Interface mutations in a nanobody designed against a Chitinophaga nuclease

The starting design is a 121-residue nanobody (VHH) that sits mainly on loops of its target, a nuclease from Chitinophaga. All structures and effects on binding described here are computed, not measured.

Target sequence: MQNHSLLEQLNNQIAGILFYSESEYPLTILEWGVLPAAGVQQKIAALHDVESQVVRSVDAVTFFDQICNPADPNDMPMVANAQRFHELYLFLKENLSDIQVSRVETGTSIPVYITGHQPDGTCIALATTSIES

Starting design: EVQLVESGGGLVQAGGSLRLSCAASGRTSRIIGTGWFRQAPGKERTFVARIFRKRGSTYYADSVKGRFTISRDNAKNTVYLQMNSLKPEDTAIYYCAAMTFRGYFYPEYYWGQGTQVTVSS

This is the structural model for those sequences.
Amino acid sequence: MQNHSLLEQLNNQIAGILFYSESEYPLTILEWGVLPAAGVQQKIAALHDVESQVVRSVDAVTFFDQICNPADPNDMPMVANAQRFHELYLFLKENLSDIQVSRVETGTSIPVYITGHQPDGTCIALATTSIES
Amino acid sequence: EVQLVESGGGLVQAGGSLRLSCAASGRTSRIIGTGWFRQAPGKERTFVARIFRKRGSTYYADSVKGRFTISRDNAKNTVYLQMNSLKPEDTAIYYCAAMTFRGYFYPEYYWGQGTQVTVSS
């Protein structure tokens, strides 16, 4: 049921990387227990006490491709961060199913969730924040 | 349409100090981080340091950690690089770079014209 090896590896995958927008935020791990993939947006809406239409899906492949494609190959910290996101995405695809990316469109501070499911139906979420003014 | 003006370069003996300044103008509200890169003759430009605008987080290349300090004055839209314990290998043209947010994906970079730092033995 609980996979300490998976969560320990996931912690290692996200340690020290940052999600960049108009600010920079780390990723944190949330365990949401048994939750159908179709219920993820409703779970997020409830957590933020918002209507379901405020929670917007983003194509996961596009989301990661854009993060993993740094603009300047000589900006080594940004290149390294992008490589870490690439490794994370590969790890998520290998270990979880139904990878979804959701945004809570409530204003300038936008919660972002990357969710996936273990074979037993438990949902793991990575949470971060996008600042967009 | 961010413009950057560097100053503070010059000639200094090994062990000495210099302070570089980078003044930003134009659409500075879109800047998410401002930093310094350097380019020695015949070599590629390399990252030196960056400070992020909103949270003030700082990042340094390993070769300068403990010797260089980046700081900012947001009221003046200016970022400073204090360079201490300078070594001949720090000799380079130092470029200020502003990273702006273009949408929520690709940062766009704006560059100054560079300021020469020469460290003699």
């Amino acid at each position: 049921m609980q996979n300490h090896s998976l969560l320990e590896q996931l912690n290692n995958q996200i340690a020290g990387i940052l999600f960049y927008s108009e600010s920079e935020y780390p990723l944190t791990i949330l365990e949401w227990g048994v939750l159908p993939a179709a219920g993820v947006q409703q779970k997020i809406a409830a957590l933020h006490d918002v209507e379901s239409q405020v929670v917007r899906s983003v194509d996961a492949v596009t989301f990661f491709d854009q993060i993993c494609n740094p603009a300047d190959p000589n900006d080594m910290p940004m290149v390294a961060n992008a490589q870490r996101f690439h490794e994370l995405y590969l790890f998520l695809k290998e270990n979880l199913s139904d990878i979804q990316v959701s945004r809570v469109e409530t204003g300038t501070s936008i919660p972002v969730y990357i969710t996936g499911h273990q074979p037993d139906g438990t949902c793991i979420a990575l949470a971060t924040t996008s600042i967009e003014s | 349409e961010v413009q950057l003006v560097e100053s503070g370069g010059g000639l200094v003996q090994a062990g000495g100090s210099l302070r570089l300044s980078c003044a930003a103008s134009g659409r500075t509200s879109r800047i998410i981080g401002t930093g310094w890169f350097r380019q020695a003759p015949g070599k590629e430009r390399t990252f030196v340091a960056r400070i992020f605008r909103k949270r003030g987080s700082t990042y340094y290349a390993d070769s300068v950690k403990g010797r260089f300090t980046i700081s900012r004055d947001n009221a003046k839209n200016t970022v400073y690089l204090q360079m201490n314990s300078l070594k001949p290998e720090d000799t380079a043209i130092y470029y200020c770079a502003a990273m702006t947010f273009r949408g929520y994906f690709y940062p766009e970079y704006y560059w100054g014209q560079g300021t020469q730092v020469t460290v003699s033995s």

Numbering is sequential along each chain and follows no antibody scheme. The binder's CDR1 and CDR2, with Phe101 of CDR3, meet the target loop from Tyr20 to Glu24. At a second acidic patch, binder Arg45 and Arg50 form salt bridges with target Asp72 and Asp75, respectively, and binder Tyr109 lies against both aspartates. This design is the initial running best, and each mutant is made from and compared with the running best.

The first mutant changes Ser57 to Lys and Met99 to Arg. In CDR2, Ser57 hydrogen bonds to target Glu24, while Met99 in CDR3 grazes target Asp75 and Met78. Carrying both mutations, the binder is predicted to attach far less firmly, and they are dropped. Lys57 trades the hydrogen bond for contact with target Leu18, and Arg99 rests against target Met78. Placing charges beside these nonpolar side chains may be costly, although this mutant cannot apportion the loss.

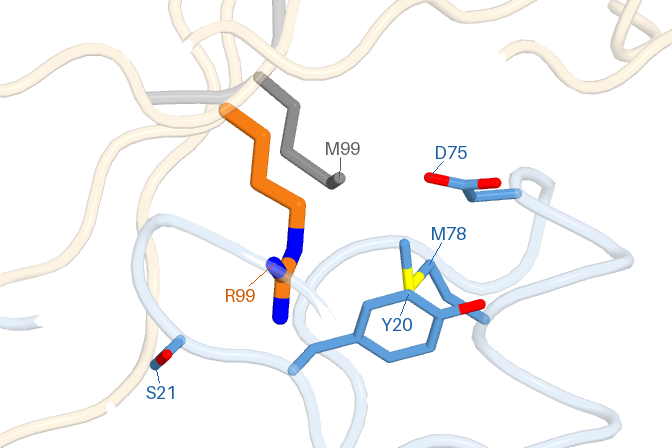
Met99 to Arg, with the old side chain gray, the new one orange, and target Tyr20, Ser21, Asp75 and Met78 blue. Dashes in these pictures mark polar contacts in a single prediction; the text follows the consensus of the predictions, so the two can differ.

The second mutant combines Ser57 to Glu with Tyr109 to Phe. Ser57 bonds to target Glu24, and Tyr109 in CDR3 contacts target Ala71, Asp72 and Asp75, hydrogen bonding to the last. For this variant, predicted binding deteriorates sharply, and neither mutation is kept. Glu57 only brushes target Leu18, and Phe109 retains just Ala71. Both the missing tyrosine hydroxyl and a new negative charge near an acidic loop could contribute.

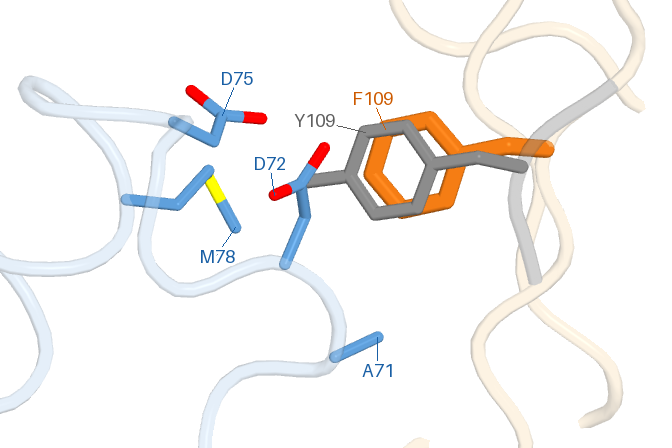
Tyr109 to Phe, with target Ala71, Asp72, Asp75 and Met78.

Phe105 to Glu replaces a CDR3 ring that leans on Gln66 in a target helix. The mutation is judged about neutral for predicted binding and is not retained. Glu105 scarcely reaches Gln66, while binder Ile32 and Phe101 pick up target Tyr20. The ring's contact seems either minor or readily offset.

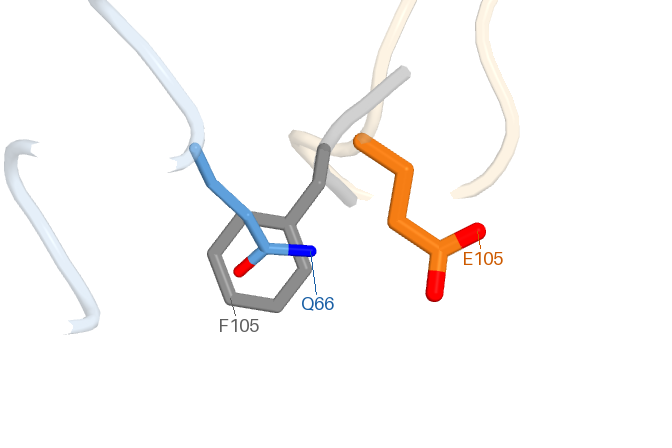
Phe105 to Glu, with target Gln66.

Tyr109 to Trp enlarges the residue that covers target Ala71 and Asp72 and hydrogen bonds to Asp75. With this substitution, affinity is expected to decrease greatly, so Tyr109 stays. The mutant cannot be placed reliably on the target, leaving its contacts unknown. The larger indole plausibly cannot reproduce the fit and hydrogen bond of the phenol.

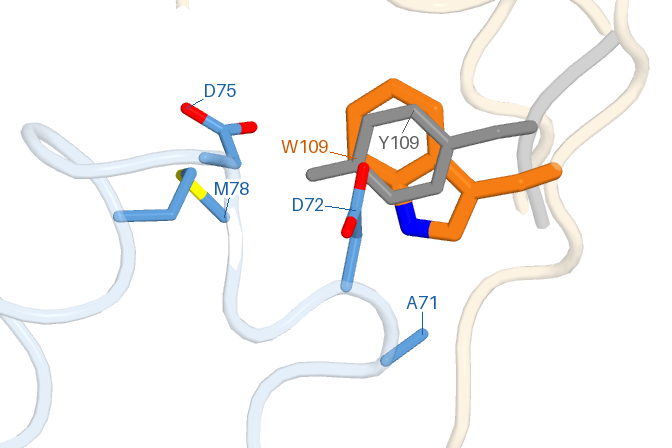
Tyr109 to Trp, with target Ala71, Asp72, Asp75 and Met78.

Ile32 to Val shortens a CDR1 side chain lying against target Glu22. Under this mutation, computed affinity hardly moves, and the running best stands. Val32 keeps the same contact, suggesting that the extra carbon of isoleucine adds little.

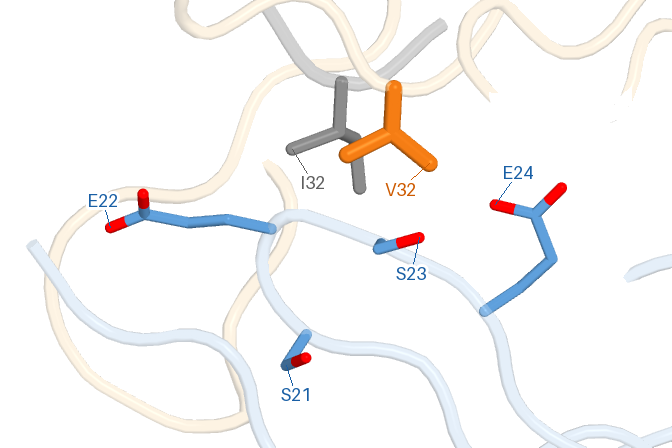
Ile32 to Val, with target Ser21, Glu22, Ser23 and Glu24.

Arg55 to Gly removes a CDR2 side chain at a position that contacts target Glu24 and hydrogen bonds to its backbone. Carrying Gly55, the binder is predicted to attach with about equal firmness, and the mutation is set aside. Gly55 has no stable target contact, and binder Ser57 also loses its bond to Glu24. These polar interactions may be worth little more than the interactions with water that replace them.

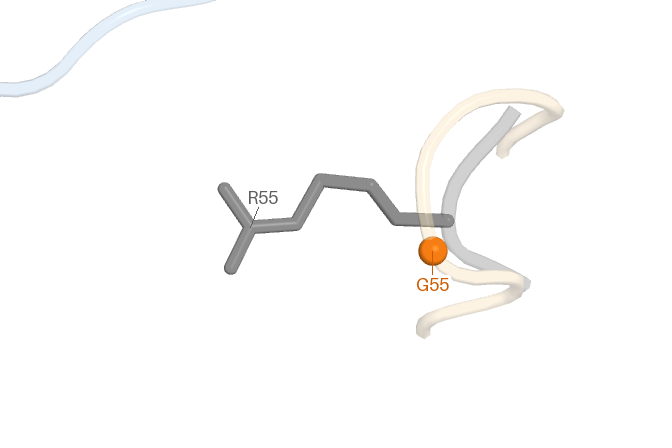
Arg55 to Gly, with the old binder laid onto the new pose and no target residue near enough to draw.

The next mutant combines Arg50 to Asp, Lys54 to Asn, Met99 to Val and Tyr104 to Lys. In CDR2, Arg50 pairs with target Asp75, and Lys54 contacts target Glu22 and Ser23. In CDR3, Met99 grazes target Asp75 and Met78, and Tyr104 skims target Tyr20, Arg103, Ser130 and Glu132. For this variant, modelled binding deteriorates severely, and the set is discarded. No dependable pose emerges. Turning a salt bridge into repulsion between aspartates is a likely cause, but that mutation is not tested alone.

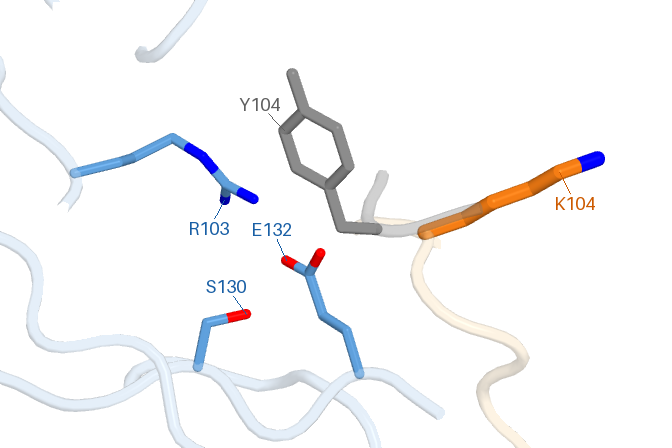
Tyr104 to Lys, with target Arg103, Ser130 and Glu132.

Met99 to Arg is then made alone, at the position that lightly meets target Asp75 and Met78. With this change, affinity is expected to decrease steeply, and Met99 is retained. Arg99 lies against Met78 without forming a salt bridge to Asp75, so it may pay for shedding water without gaining a charged partner. This mutation could by itself account for the first mutant's loss, leaving the effect of Lys57 unresolved.

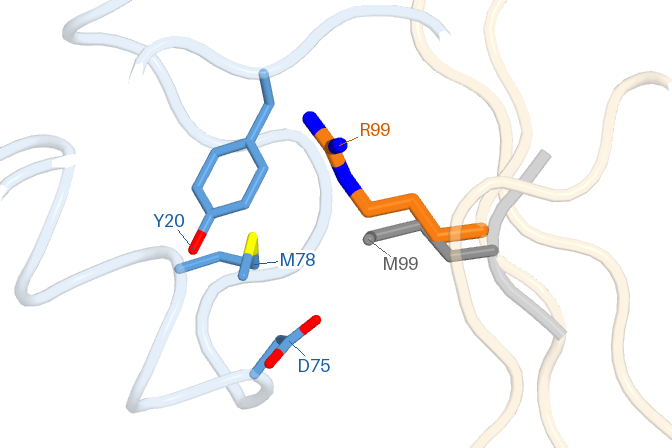
Met99 to Arg, with target Tyr20, Asp75 and Met78.

Tyr104 to Lys, also made alone, replaces the ring that skims target Tyr20, Arg103, Ser130 and Glu132. Under this mutation, predicted affinity stays about level, and the starting design remains the running best. Lys104 finds no lasting partner, but there was apparently little to lose. The earlier loss with four mutations therefore probably involves the other three.

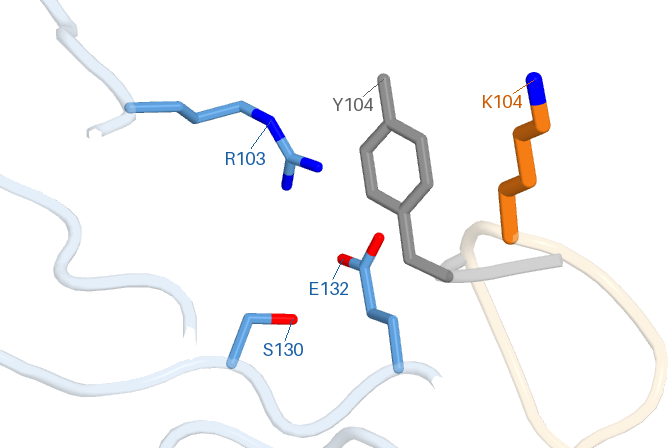
Tyr104 to Lys, with target Arg103, Ser130 and Glu132.

Phe105 to Gly removes the side chain resting on target Gln66. Carrying Gly105, the binder is predicted to attach more firmly, and this mutant becomes the running best. Gly105 only brushes target Tyr20 and Gln66, but its neighbours gain contacts: Phe101 with target Tyr20, Tyr104 with target Phe19, and the Gly103 backbone through a hydrogen bond to target Glu22. Binder Ser57 loses its bond to target Glu24. Since glutamate also removed the ring without benefit, the gain may come from glycine's backbone freedom letting CDR3 settle differently.

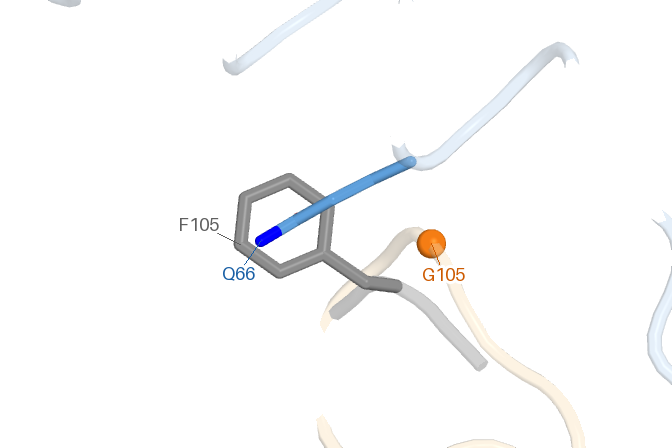
Phe105 to Gly, with target Gln66.

On this background, CDR3 receives Phe101 to Leu, Gly103 to Ile, Tyr104 to Lys and Tyr106 to Phe. Phe101 spans target Tyr20 to Glu22, and Gly103 bonds through its backbone to Glu22. Tyr104 contacts target Phe19, Ser21 and Phe63, and Tyr106 meets target Asn69 and Ala71. The combination amounts to a loss for predicted binding and is dropped. Leu101 keeps only Ser21, Phe106 keeps only Asn69, Ile103 has no steady partner, and Lys104 grazes target Gln66. The loop's thinner contact probably explains the loss, though no single mutation can be blamed.

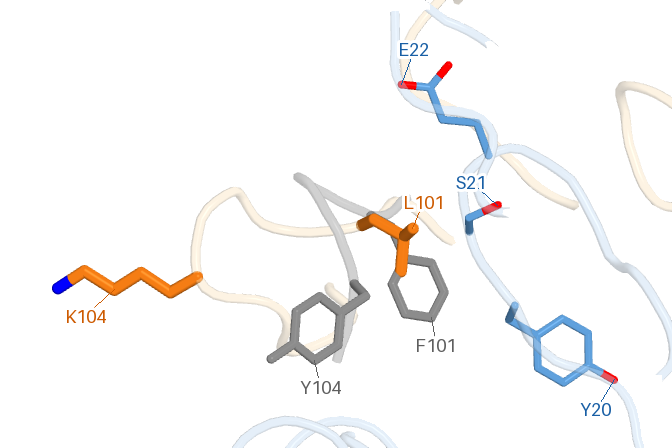
Tyr104 to Lys and Phe101 to Leu, with target Tyr20, Ser21 and Glu22 and the old binder laid onto the new pose.

Met99 to Tyr is paired with Phe101 to Leu. In the running best, Met99 rests on target Met78, and Phe101 covers target Tyr20 to Glu22. With this pair, affinity is expected to stay roughly put, and neither is adopted. Tyr99 just reaches target Asp75, and Leu101 holds only Ser21. New contacts of binder Arg50 with target Met78 and binder Tyr59 with target Leu18 may compensate, along with the restored hydrogen bond from binder Ser57.

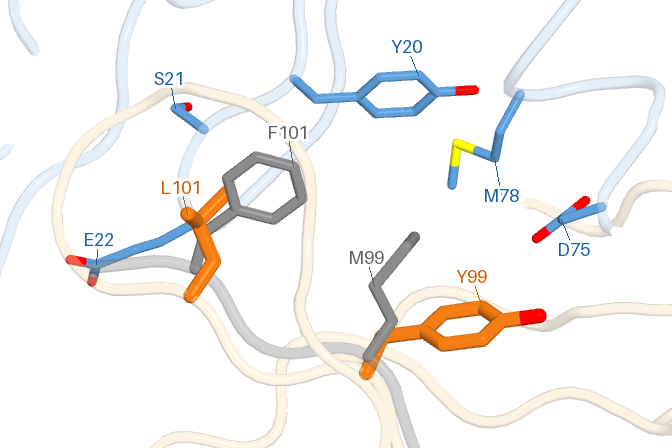
Phe101 to Leu and Met99 to Tyr, with target Tyr20, Ser21, Glu22, Asp75 and Met78.

Another mutant carries Ile32 to Phe, Arg53 to Ser, Tyr106 to Trp and Tyr109 to Phe. Ile32 touches target Glu22, Arg53 in CDR2 has no regular partner, Tyr106 meets target Asn69 and Ala71, and Tyr109 engages target Asp72 and Asp75. For this variant, predicted binding deteriorates greatly, and the set is rejected. Phe32 adds target Ser21, Ser53 stays unengaged, and Trp106 makes broad contact, including target Tyr20 and Met78 and hydrogen bonds to the target backbone at Ile67 and Asn69. Phe109, however, loses the bond to Asp75. That loss may outweigh the added contacts, consistent with the other Tyr109 replacements, but it is not isolated here.

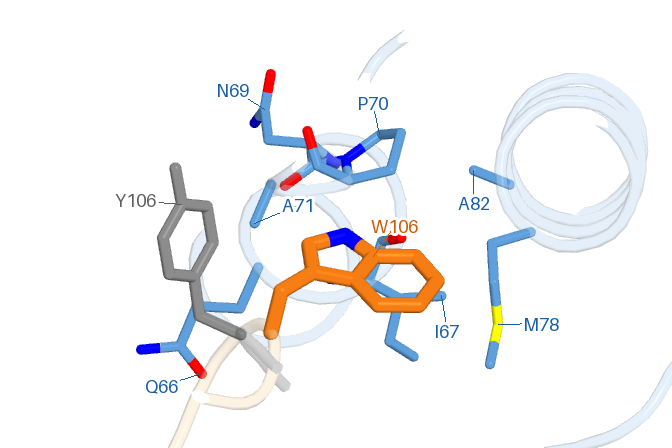
Tyr106 to Trp, with target residues including Ile67, Asn69, Pro70, Ala71 and Met78.

Ile32 to Leu, Lys54 to Arg, Met99 to Val and Tyr104 to Gly are made together. Ile32 touches target Glu22, Lys54 skims target Glu22, Ser23 and Ile131, Met99 rests on target Met78, and Tyr104 contacts target Phe19, Ser21 and Phe63. The set represents a gain for predicted binding and becomes the running best. Leu32 now lies along target Tyr20, Ser23 and Glu24, and Arg54 meets Ser23, while Val99 and Gly104 make only glancing contact. Binder Arg30 gains target Glu22, and binder Arg50 gains target Met78. Closer seating of CDR1 may be responsible, but the credit belongs to the set.

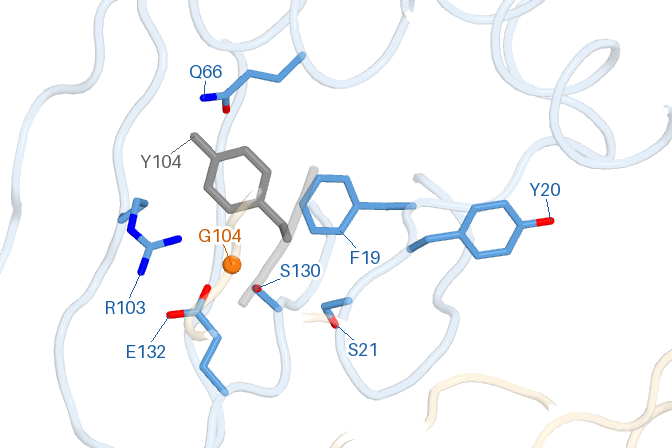
Tyr104 to Gly, with target residues including Phe19, Tyr20, Ser21 and Glu132.

Phe101 to Gly is next combined with Pro107 to Leu, both in CDR3. Phe101 contacts target Tyr20 and Ser21, whereas Pro107 scarcely reaches target Ala71. Under these mutations, computed affinity moves upward, and both enter the running best. Gly101 only brushes target Ser21 and Glu22, but Leu107 takes over contact with Tyr20, and binder Phe52 gains target Met78. A more flexible loop may let leucine cover the tyrosine ring, although the two mutations are not separated.

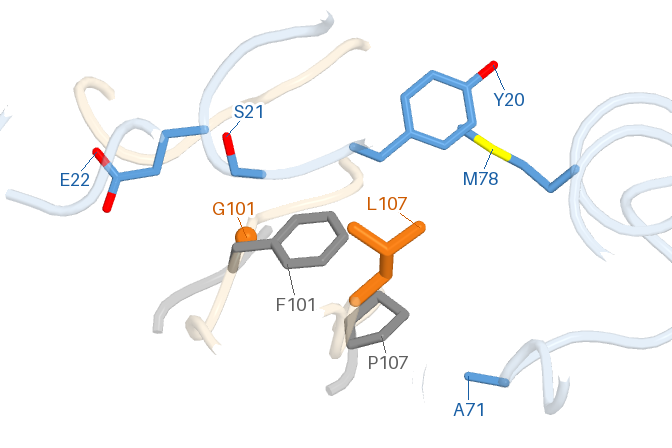
Phe101 to Gly and Pro107 to Leu, with target Tyr20, Ser21, Glu22, Ala71 and Met78.

Phe52 to Asn replaces the CDR2 ring seated against target Tyr20, Glu24 and Met78. Carrying Asn52, the binder is predicted to attach far less firmly, so Phe52 stays. Asn52 merely grazes target Leu18, Tyr20 and Glu24, and binder Leu107 loses Tyr20. A small polar side chain probably cannot hold this largely nonpolar cluster together.

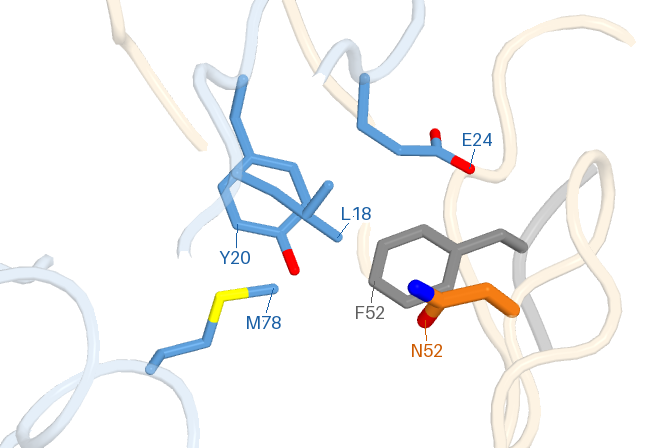
Phe52 to Asn, with target Leu18, Tyr20, Glu24 and Met78.

Arg55 to Ser shortens the residue that lies against target Glu24 and bonds to its backbone. For this variant, predicted binding persists essentially unchanged, and the mutation is not carried forward. Ser55 forms its own hydrogen bond to Glu24. Together with the glycine result, this suggests that the position needs neither length nor charge.

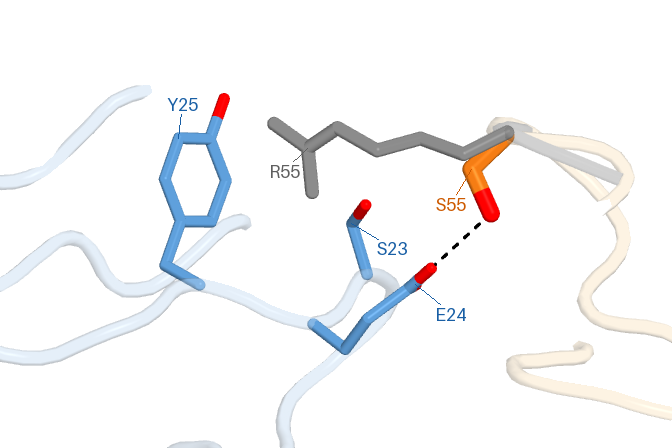
Arg55 to Ser, with target Ser23, Glu24 and Tyr25.

The best design overall carries Ile32 to Leu, Lys54 to Arg, Met99 to Val, Phe101 to Gly, Tyr104 to Gly, Phe105 to Gly and Pro107 to Leu. Its predicted binding is far better than that of the start, and its interface is modelled with confidence.

Final design: EVQLVESGGGLVQAGGSLRLSCAASGRTSRILGTGWFRQAPGKERTFVARIFRRRGSTYYADSVKGRFTISRDNAKNTVYLQMNSLKPEDTAIYYCAAVTGRGGGYLEYYWGQGTQVTVSS

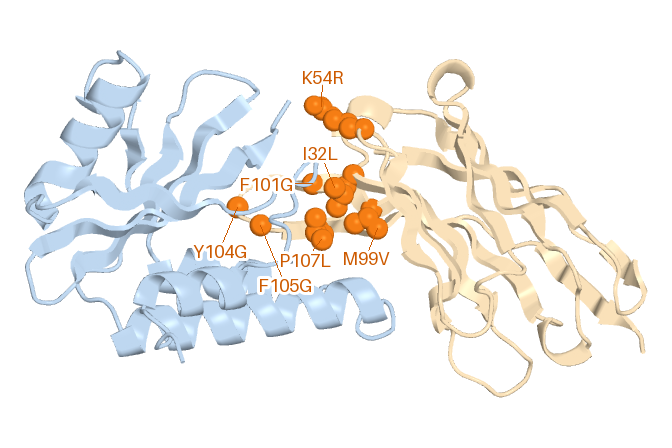
The whole final complex, with the target pale blue, the binder pale orange and side chains that differ from the start as orange spheres.

Against this target, the predictions favor a binder that matches the acidic patch with Arg45 and Arg50, which pair with target Asp72 and Asp75, and with Tyr109, which hydrogen bonds to Asp75. Framework Phe37 and Phe47 add contact with target Asp75 and Pro77, though they and Arg45 are never varied. Around target Tyr20, the favored side chains are nonpolar: an aromatic ring at binder position 52, which also reaches target Met78, supported by leucines at 32 and 107. Binder Arg30 contacts target Glu22 and the backbone of Ser133, while position 55 tolerates small residues. In CDR3, the predictions favor glycine at 105 and, in combination with other mutations, at 101 and 104. They disfavor replacing Tyr109, a small polar residue at 52, arginine at 99 and, less certainly, reversing the charge at 50.